Side-chain swaps in a nanobody against a putative quinol monooxygenase

The target was a putative quinol monooxygenase from an uncultured Paracoccus species.

Target sequence: MIVVIGTLLLRPGAATQIEDALKILMPRACKDDGRLSHDLSGDIKYWDLTHFAERWRDRASVEAHNAQPYRAAFQADAQPYLAEAPEIAIYEVSAN

Starting nanobody, numbered sequentially along the chain: EVQLVESGGGLVQAGGSLRLSCVASGITSGIYNMAWYRQPPGNERDWVATIAGGYTNYADSVKGRFTVSRDNAKNTLYLQMNSLEPEDTATYYCWDWNYSIWGQGTLVTVSS

Predicted structure:
């Protein structure tokens, strides 16, 4: 199982633009083969901080998702509204 | 393991041009979701340009002057920088969104 955890730090006033980009992304992302979950949440303390967590069946499923046009479109649309590069960590988790 | 190595930085006069390269190794699915950042001396790292799939986007400060591109056969990302200004002086980094990995950077100095 692959776990992807990350954060998006938004530029001041960019919440609407990021929300609009996510409204396009999320319906398509839920159809990915091998996706087990996709959790997205706003930070209670820092309103410009968005957390996400994804669980995937295997590495091949993640790589197929990363190659999808809708994924690329999200990056291109969101990048101007991010205060910094997204922080992303990828873990391989054994069934043990 | 994915590694990114930038090159092509140097000293150039204002109004000049420079092309940066970022060679990726250890990538199994290609260089799909990439960006350029720059860190001016004594400042934070700033977003410059994105190339993701067939999409490109640019920071307002570089629009019309910089062009991002890639050559998938060489696993290489490019940044063509034209009409360079002293404010473009920075260390330039390539970044891969999918692996959240940075290169070591290449220094660009624009003299007036």

All structures and binding outcomes here were predicted by computer, and none was measured.

The first design made two swaps in the binder's CDR1, Ser29→Tyr and Gly30→Asp, and computed binding went up. Neither position held a steady contact with the target before or after. Over in CDR3, Tyr99 came to rest on the target's Ile90, while Ser100 lost a hydrogen bond to the backbone of target Ile88. These contacts offered no clear reason for the gain. Both swaps were carried forward.

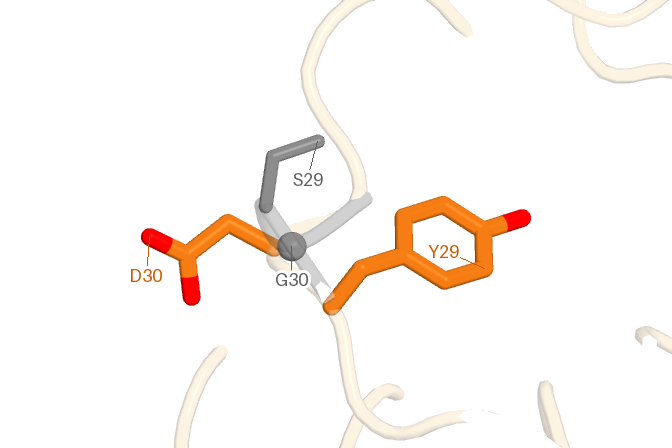
Ser29→Tyr and Gly30→Asp, with old side chains in gray and new ones in orange; target residues, otherwise blue, are too distant to appear. Dashes in these pictures mark polar contacts in a single prediction; only those that persist from model to model count as bonds in the text.

Next came Thr50→Ile and Gly53→Leu in CDR2, with Tyr99→His in CDR3. This was expected to be a far weaker binder than the best design so far, and it could not be placed reliably on the target. Thr50 had hydrogen-bonded to target Gln79, which isoleucine's side chain cannot do, and leucine may have been crowded where Gly53 had grazed target Ala72. The contact between Tyr99 and target Ile90 was also at stake, so the cause stayed open.

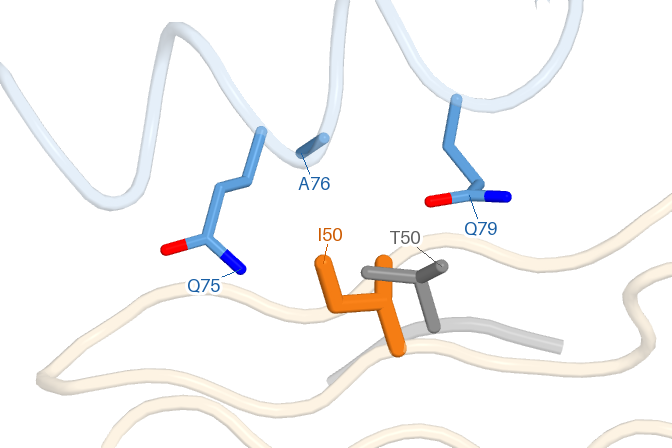
Thr50→Ile beside target Gln75, Ala76 and Gln79.

The third design combined Met34→Ala in CDR1, Tyr55→Val in CDR2 and Trp95→Glu in CDR3. Computed binding went down sharply, and no trustworthy complex emerged. Met34 had hardly reached the target, but Tyr55 had covered its helical Ala72, Ala73 and Ala76, and Trp95 its loop residues Ala85 and Pro86. Such small nonpolar side chains suit a broad ring, and putting a charge against them was plausibly costly.

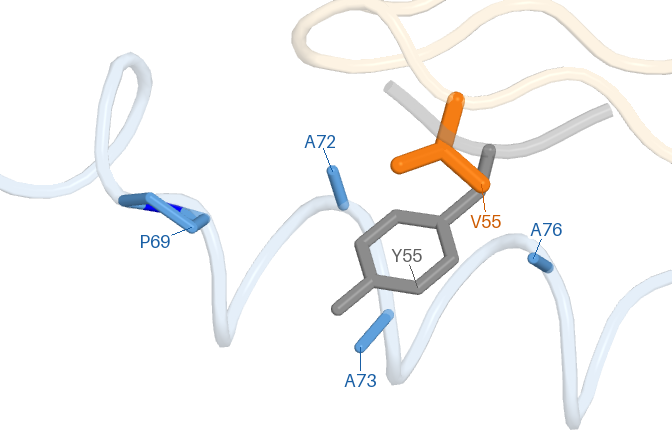
Tyr55→Val with target Pro69, Ala72, Ala73 and Ala76.

Asn33→Ser in CDR1, Asn57→Val in CDR2 and Tyr99→Arg in CDR3 were together predicted to strengthen binding. Position 33 traded a hydrogen bond to the backbone of target Asn66 for one to target Gln75. Position 57 gave up its bond to the backbone of target Ala76 and instead nestled against that residue, Gln79 and Pro80, a largely nonpolar spot that seemed to suit valine. Arg99 only brushed the target's Glu63 and Ile90, where tyrosine had packed against the latter. All three swaps were kept.

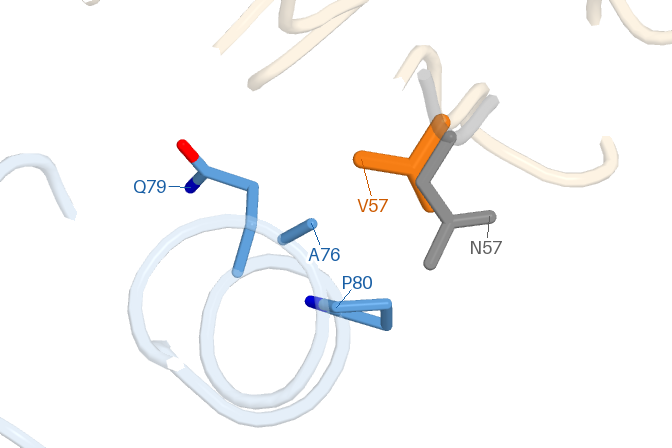
Asn57→Val beside target Ala76, Gln79 and Pro80.

The following design paired the reversal Val57→Asn with Asn98→Trp in CDR3, and was expected to be a much weaker binder. Asn57 recovered its backbone bond at the expense of valine's packing. Asn98 had hydrogen-bonded to the target's Arg71, Gln75 and Asn66 backbone, whereas tryptophan merely lay against Asn66 and Arg71. Either loss could have mattered.

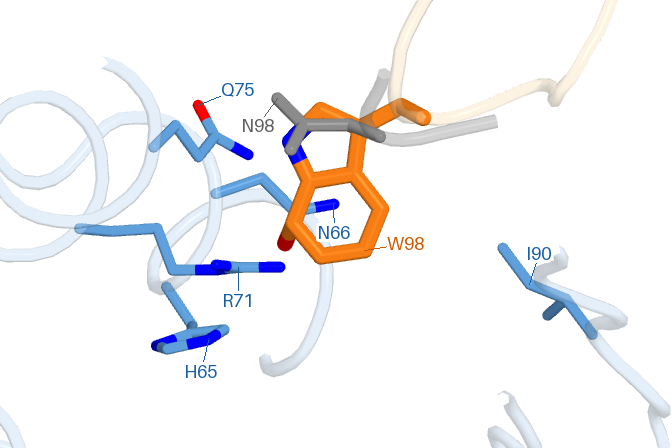
Asn98→Trp among target Asn66, Arg71 and Gln75.

Asn98→Trp was then tried with Ser100→Ala, also in CDR3, and computed binding went far down. Alanine still touched target Ile88 as serine had, but the hydrogen bonds at 98 vanished, and the binder's Trp95 came away from target Ala85 and Pro86. With Val57 intact this time, suspicion fell on the bulky tryptophan in a polar site, although it was never tested alone.

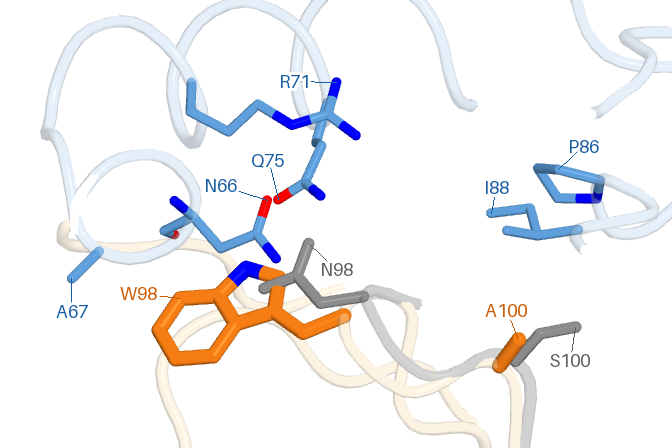
Asn98→Trp and Ser100→Ala with target Asn66, Arg71, Gln75 and Ile88.

Another design brought together Tyr32→Val in CDR1 with Asn98→Gly and Ser100→Met, which were predicted to weaken binding. Methionine reached beyond target Ile88 to Val4 and Ile90. Glycine, however, kept only a backbone hydrogen bond to target Asn66, and Val32 still touched target Ala67 but lacked tyrosine's bond to its backbone. The binder's Ser33 also let go of target Gln75. The added nonpolar contact apparently could not repay these losses.

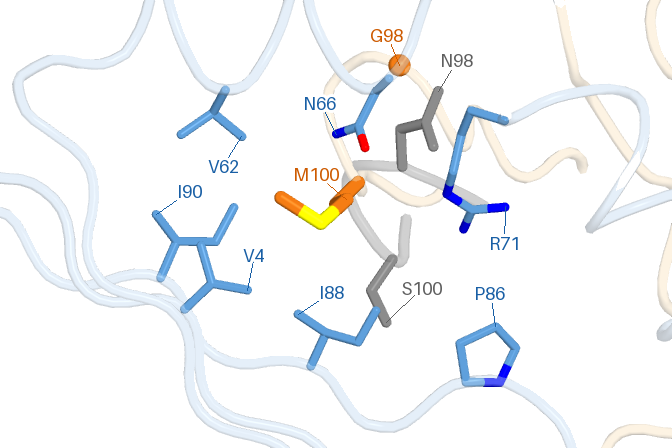
Ser100→Met and Asn98→Gly with target Val4, Asn66, Arg71, Ile88 and Ile90.

With Ser33→Asn, Ala52→Phe and Asn98→Trp, one in each CDR, computed binding went down steeply. No dependable arrangement of the two proteins was found, leaving only the old contacts as clues. The binder's Ala52 had sat against target Ala72, perhaps with no room for a phenyl ring, and the other two swaps replaced hydrogen-bond partners of target Gln75.

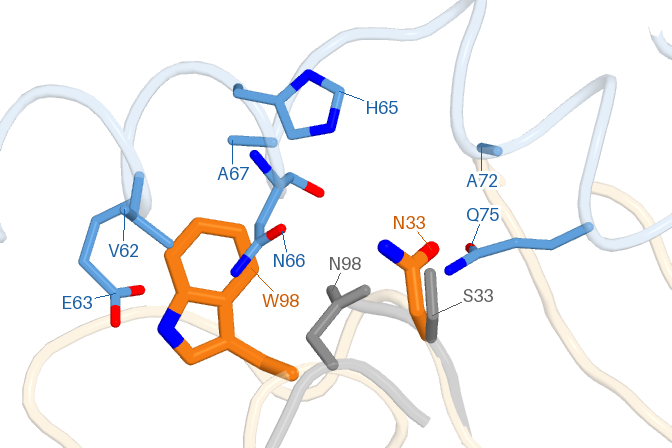
Asn98→Trp and Ser33→Asn, laid onto the earlier design's pose near target Asn66, Ala67 and Gln75.

A related design carried Ala52→Phe, Asn98→Gly and Ser100→Thr, and was expected to be a far weaker binder. Its position on the target was likewise uncertain. Threonine was a modest change beside target Ile88, so bulk against target Ala72 and the missing side chain facing target Arg71 seemed the likelier causes.

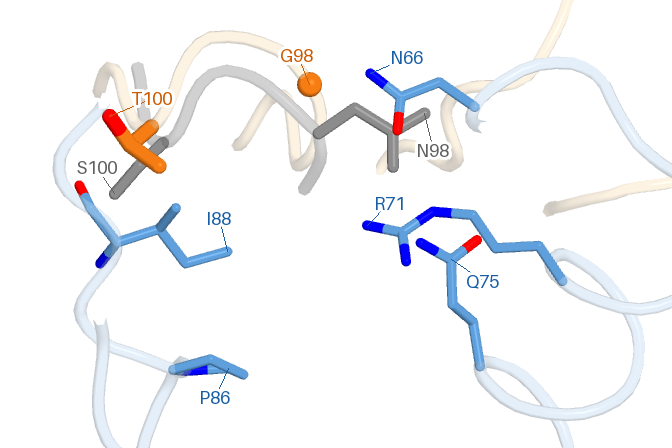
Asn98→Gly and Ser100→Thr, overlaid on the earlier design's pose with target Asn66, Arg71 and Ile88.

Tyr55→Arg in CDR2 and Asn98→Ser in CDR3 left computed binding about the same. Arginine kept only Ala76 of the target alanines that tyrosine had covered, but formed a salt bridge with target Asp77, possibly in compensation. Serine lost the hydrogen bonds to target Asn66 and Gln75 yet held the one to Arg71, suggesting that this was the partner that counted most. Neither swap was kept.

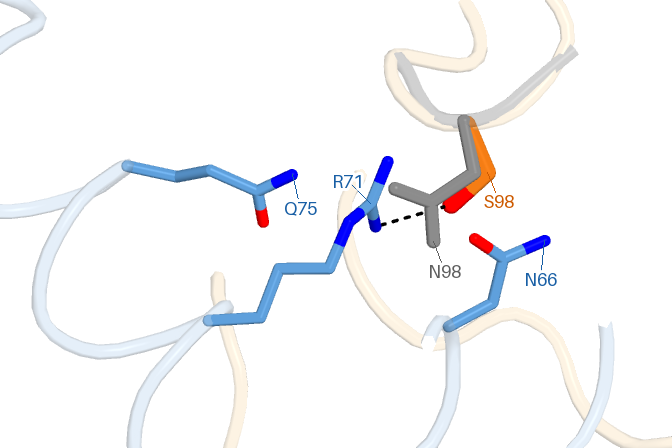
Asn98→Ser beside target Asn66, Arg71 and Gln75.

Then came Tyr32→Phe in CDR1 and Tyr55→Asn in CDR2, predicted to leave binding essentially unchanged. Phe32 stayed on target Ala67 but lost the backbone hydrogen bond and the contact with target Ala72, while Asn55 touched only target Ala76. Neither tyrosine therefore looked indispensable, which cast more suspicion on the swaps that had accompanied Tyr55→Val. The best design so far stood.

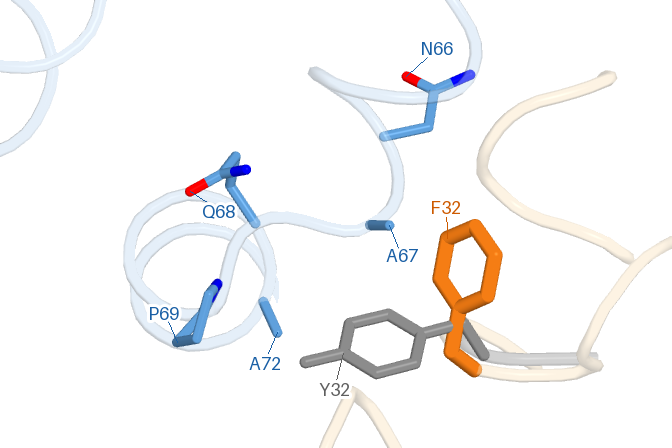
Tyr32→Phe near target Asn66, Ala67 and Ala72.

The next design introduced Ala52→Pro in CDR2 and Arg99→Pro in CDR3, and computed binding went down by a wide margin. Packing at both positions actually grew: Pro52 spread from target Ala72 to Gln75 and Ala76, and Pro99 settled on target Ile90. But the binder's Asn98, while gaining a hydrogen bond to target Asn66, lost those to Arg71 and Gln75. Proline restricts the backbone, and at 99 it may have turned its neighbor away from those partners.

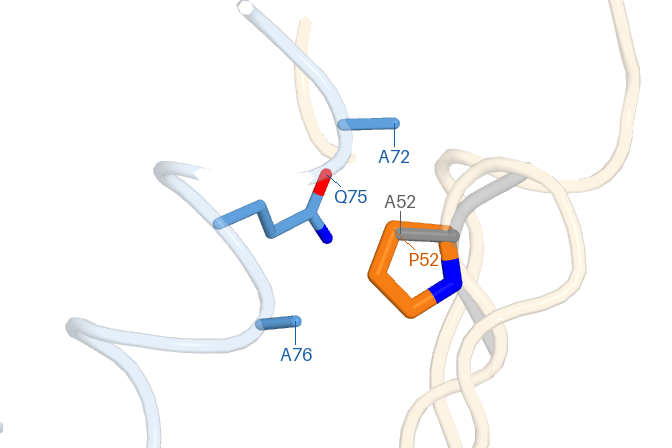
Ala52→Pro against target Ala72, Gln75 and Ala76.

Asp30→Lys and Tyr32→His in CDR1, with Asn98→Asp in CDR3, gave what was expected to be a stronger binder. Asp98 replaced asparagine's hydrogen bonds with a salt bridge to target Arg71, adding a complementary charge at nearly the same size. His32 lost tyrosine's backbone bond to target Ala67, but hydrogen-bonded to target Glu63 and lay against it, Asn66 and Ala67. Lys30 only skimmed that glutamate, though removing a negative charge nearby may have helped, and the binder's Tyr29 now met target Arg59. The credit could not be divided, and all three swaps were carried forward.

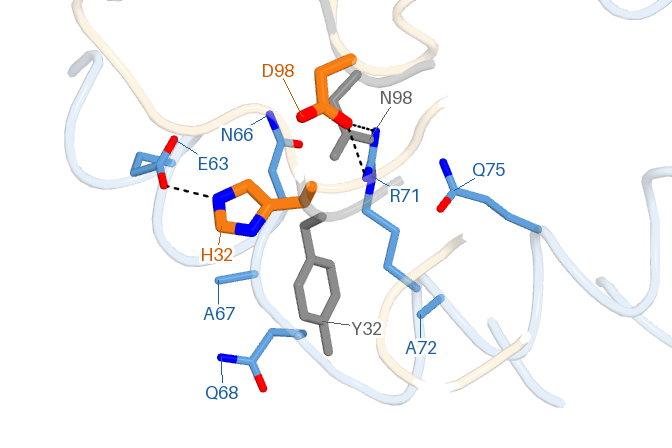
Tyr32→His and Asn98→Asp with target Glu63, Asn66, Ala67 and Arg71.

On that background, Tyr29→Arg and Ser33→Gly in CDR1 and Asp98→Tyr in CDR3 were predicted to weaken binding greatly. There was no reliable complex to inspect. The swaps removed the side chains that had bonded to target Gln75 and Arg71, and put a positive charge where Tyr29 had rested on target Arg59 and Glu63, perhaps inviting repulsion from the arginine.

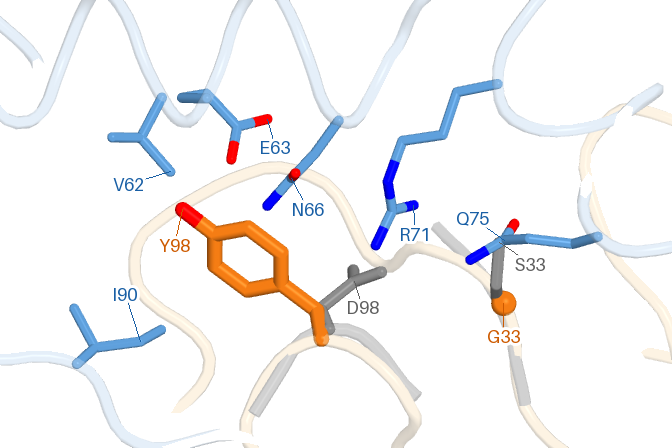
Asp98→Tyr and Ser33→Gly, placed on the earlier design's pose beside target Asn66, Arg71 and Gln75.

A design confined to CDR1 made the swaps Tyr29→Phe and Ser33→Asn, and computed binding went down. Phe29 lost tyrosine's hold on target Arg59 and Glu63, and the binder's His32 no longer packed against that glutamate. Asn33 left target Gln75 and returned to the backbone of Asn66. The tyrosine hydroxyl, the shorter serine or both may have helped seat this loop.

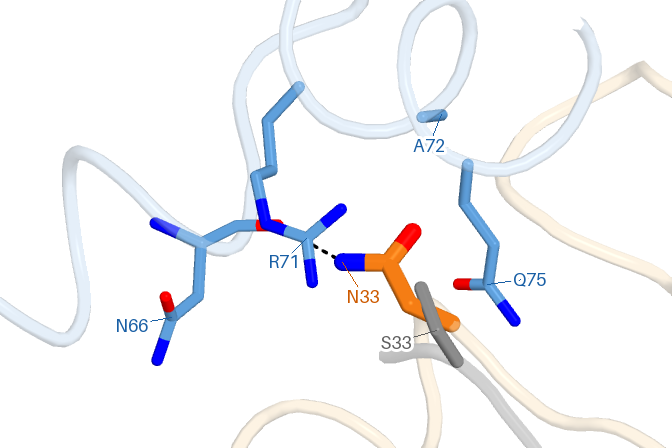
Ser33→Asn among target Asn66, Arg71, Ala72 and Gln75.

His32→Thr in CDR1, with Trp97→Thr and Asp98→Leu in CDR3, was expected to make a much weaker binder, and no convincing fit was found. Trp97 had spanned the target's Gln75, Gln79, Leu82 and Pro86, a surface too broad for threonine. Leucine could not form the salt bridge to target Arg71, and the histidine that had bonded to target Glu63 was gone too. Any of these could have contributed.

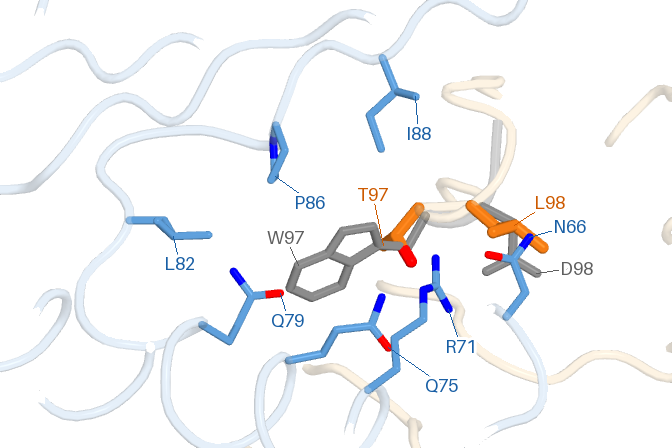
Trp97→Thr and Asp98→Leu, set onto the earlier design's pose with target Arg71, Gln75, Gln79, Leu82 and Pro86.

The best design overall was thus the thirteenth, expected to be a far stronger binder than the starting nanobody, with a confidently predicted interface. It differed from the start by Ser29→Tyr, Gly30→Lys, Tyr32→His, Asn33→Ser, Asn57→Val, Asn98→Asp and Tyr99→Arg.

Its sequence: EVQLVESGGGLVQAGGSLRLSCVASGITYKIHSMAWYRQPPGNERDWVATIAGGYTVYADSVKGRFTVSRDNAKNTLYLQMNSLEPEDTATYYCWDWDRSIWGQGTLVTVSS

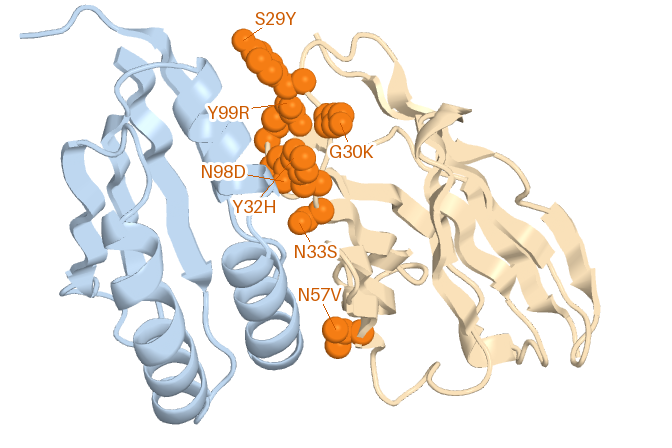
The whole final complex, with the target pale blue, the binder pale orange and the side chains that differ from the start as orange spheres.

So what did this target want from a binder? On its polar side, the predictions favored a compact residue at binder position 98 that could bond to target Arg71: aspartate in the best design, with asparagine or serine also workable. In CDR1 they favored histidine at 32 facing target Glu63, serine at 33 for target Gln75, and tyrosine at 29 against target Arg59 and Glu63.

Across the less polar surface, the favored designs kept a small Ala52 against target Ala72 and a nonpolar Val57 on target Ala76 and Pro80. The broad rings of Trp95 and Trp97 covered the target's loop around Pro86. The binder's Thr50 and framework Tyr37 and Trp47 hydrogen-bonded to target Gln79, and framework Trp102 lay on target Ala85, though the framework was never varied. Binder position 55 appeared more tolerant, and 30 and 99 made little contact in the end.

The predictions disfavored designs with glycine or a bulky side chain at binder position 98, phenylalanine at 52, prolines at 52 and 99, or replacements for Thr50, Trp95 or Trp97. Because the swaps always came in groups, each of these preferences remained an inference. The most consistent was to preserve the polar link to target Arg71, since computed binding fell whenever it was lost, even where new packing appeared.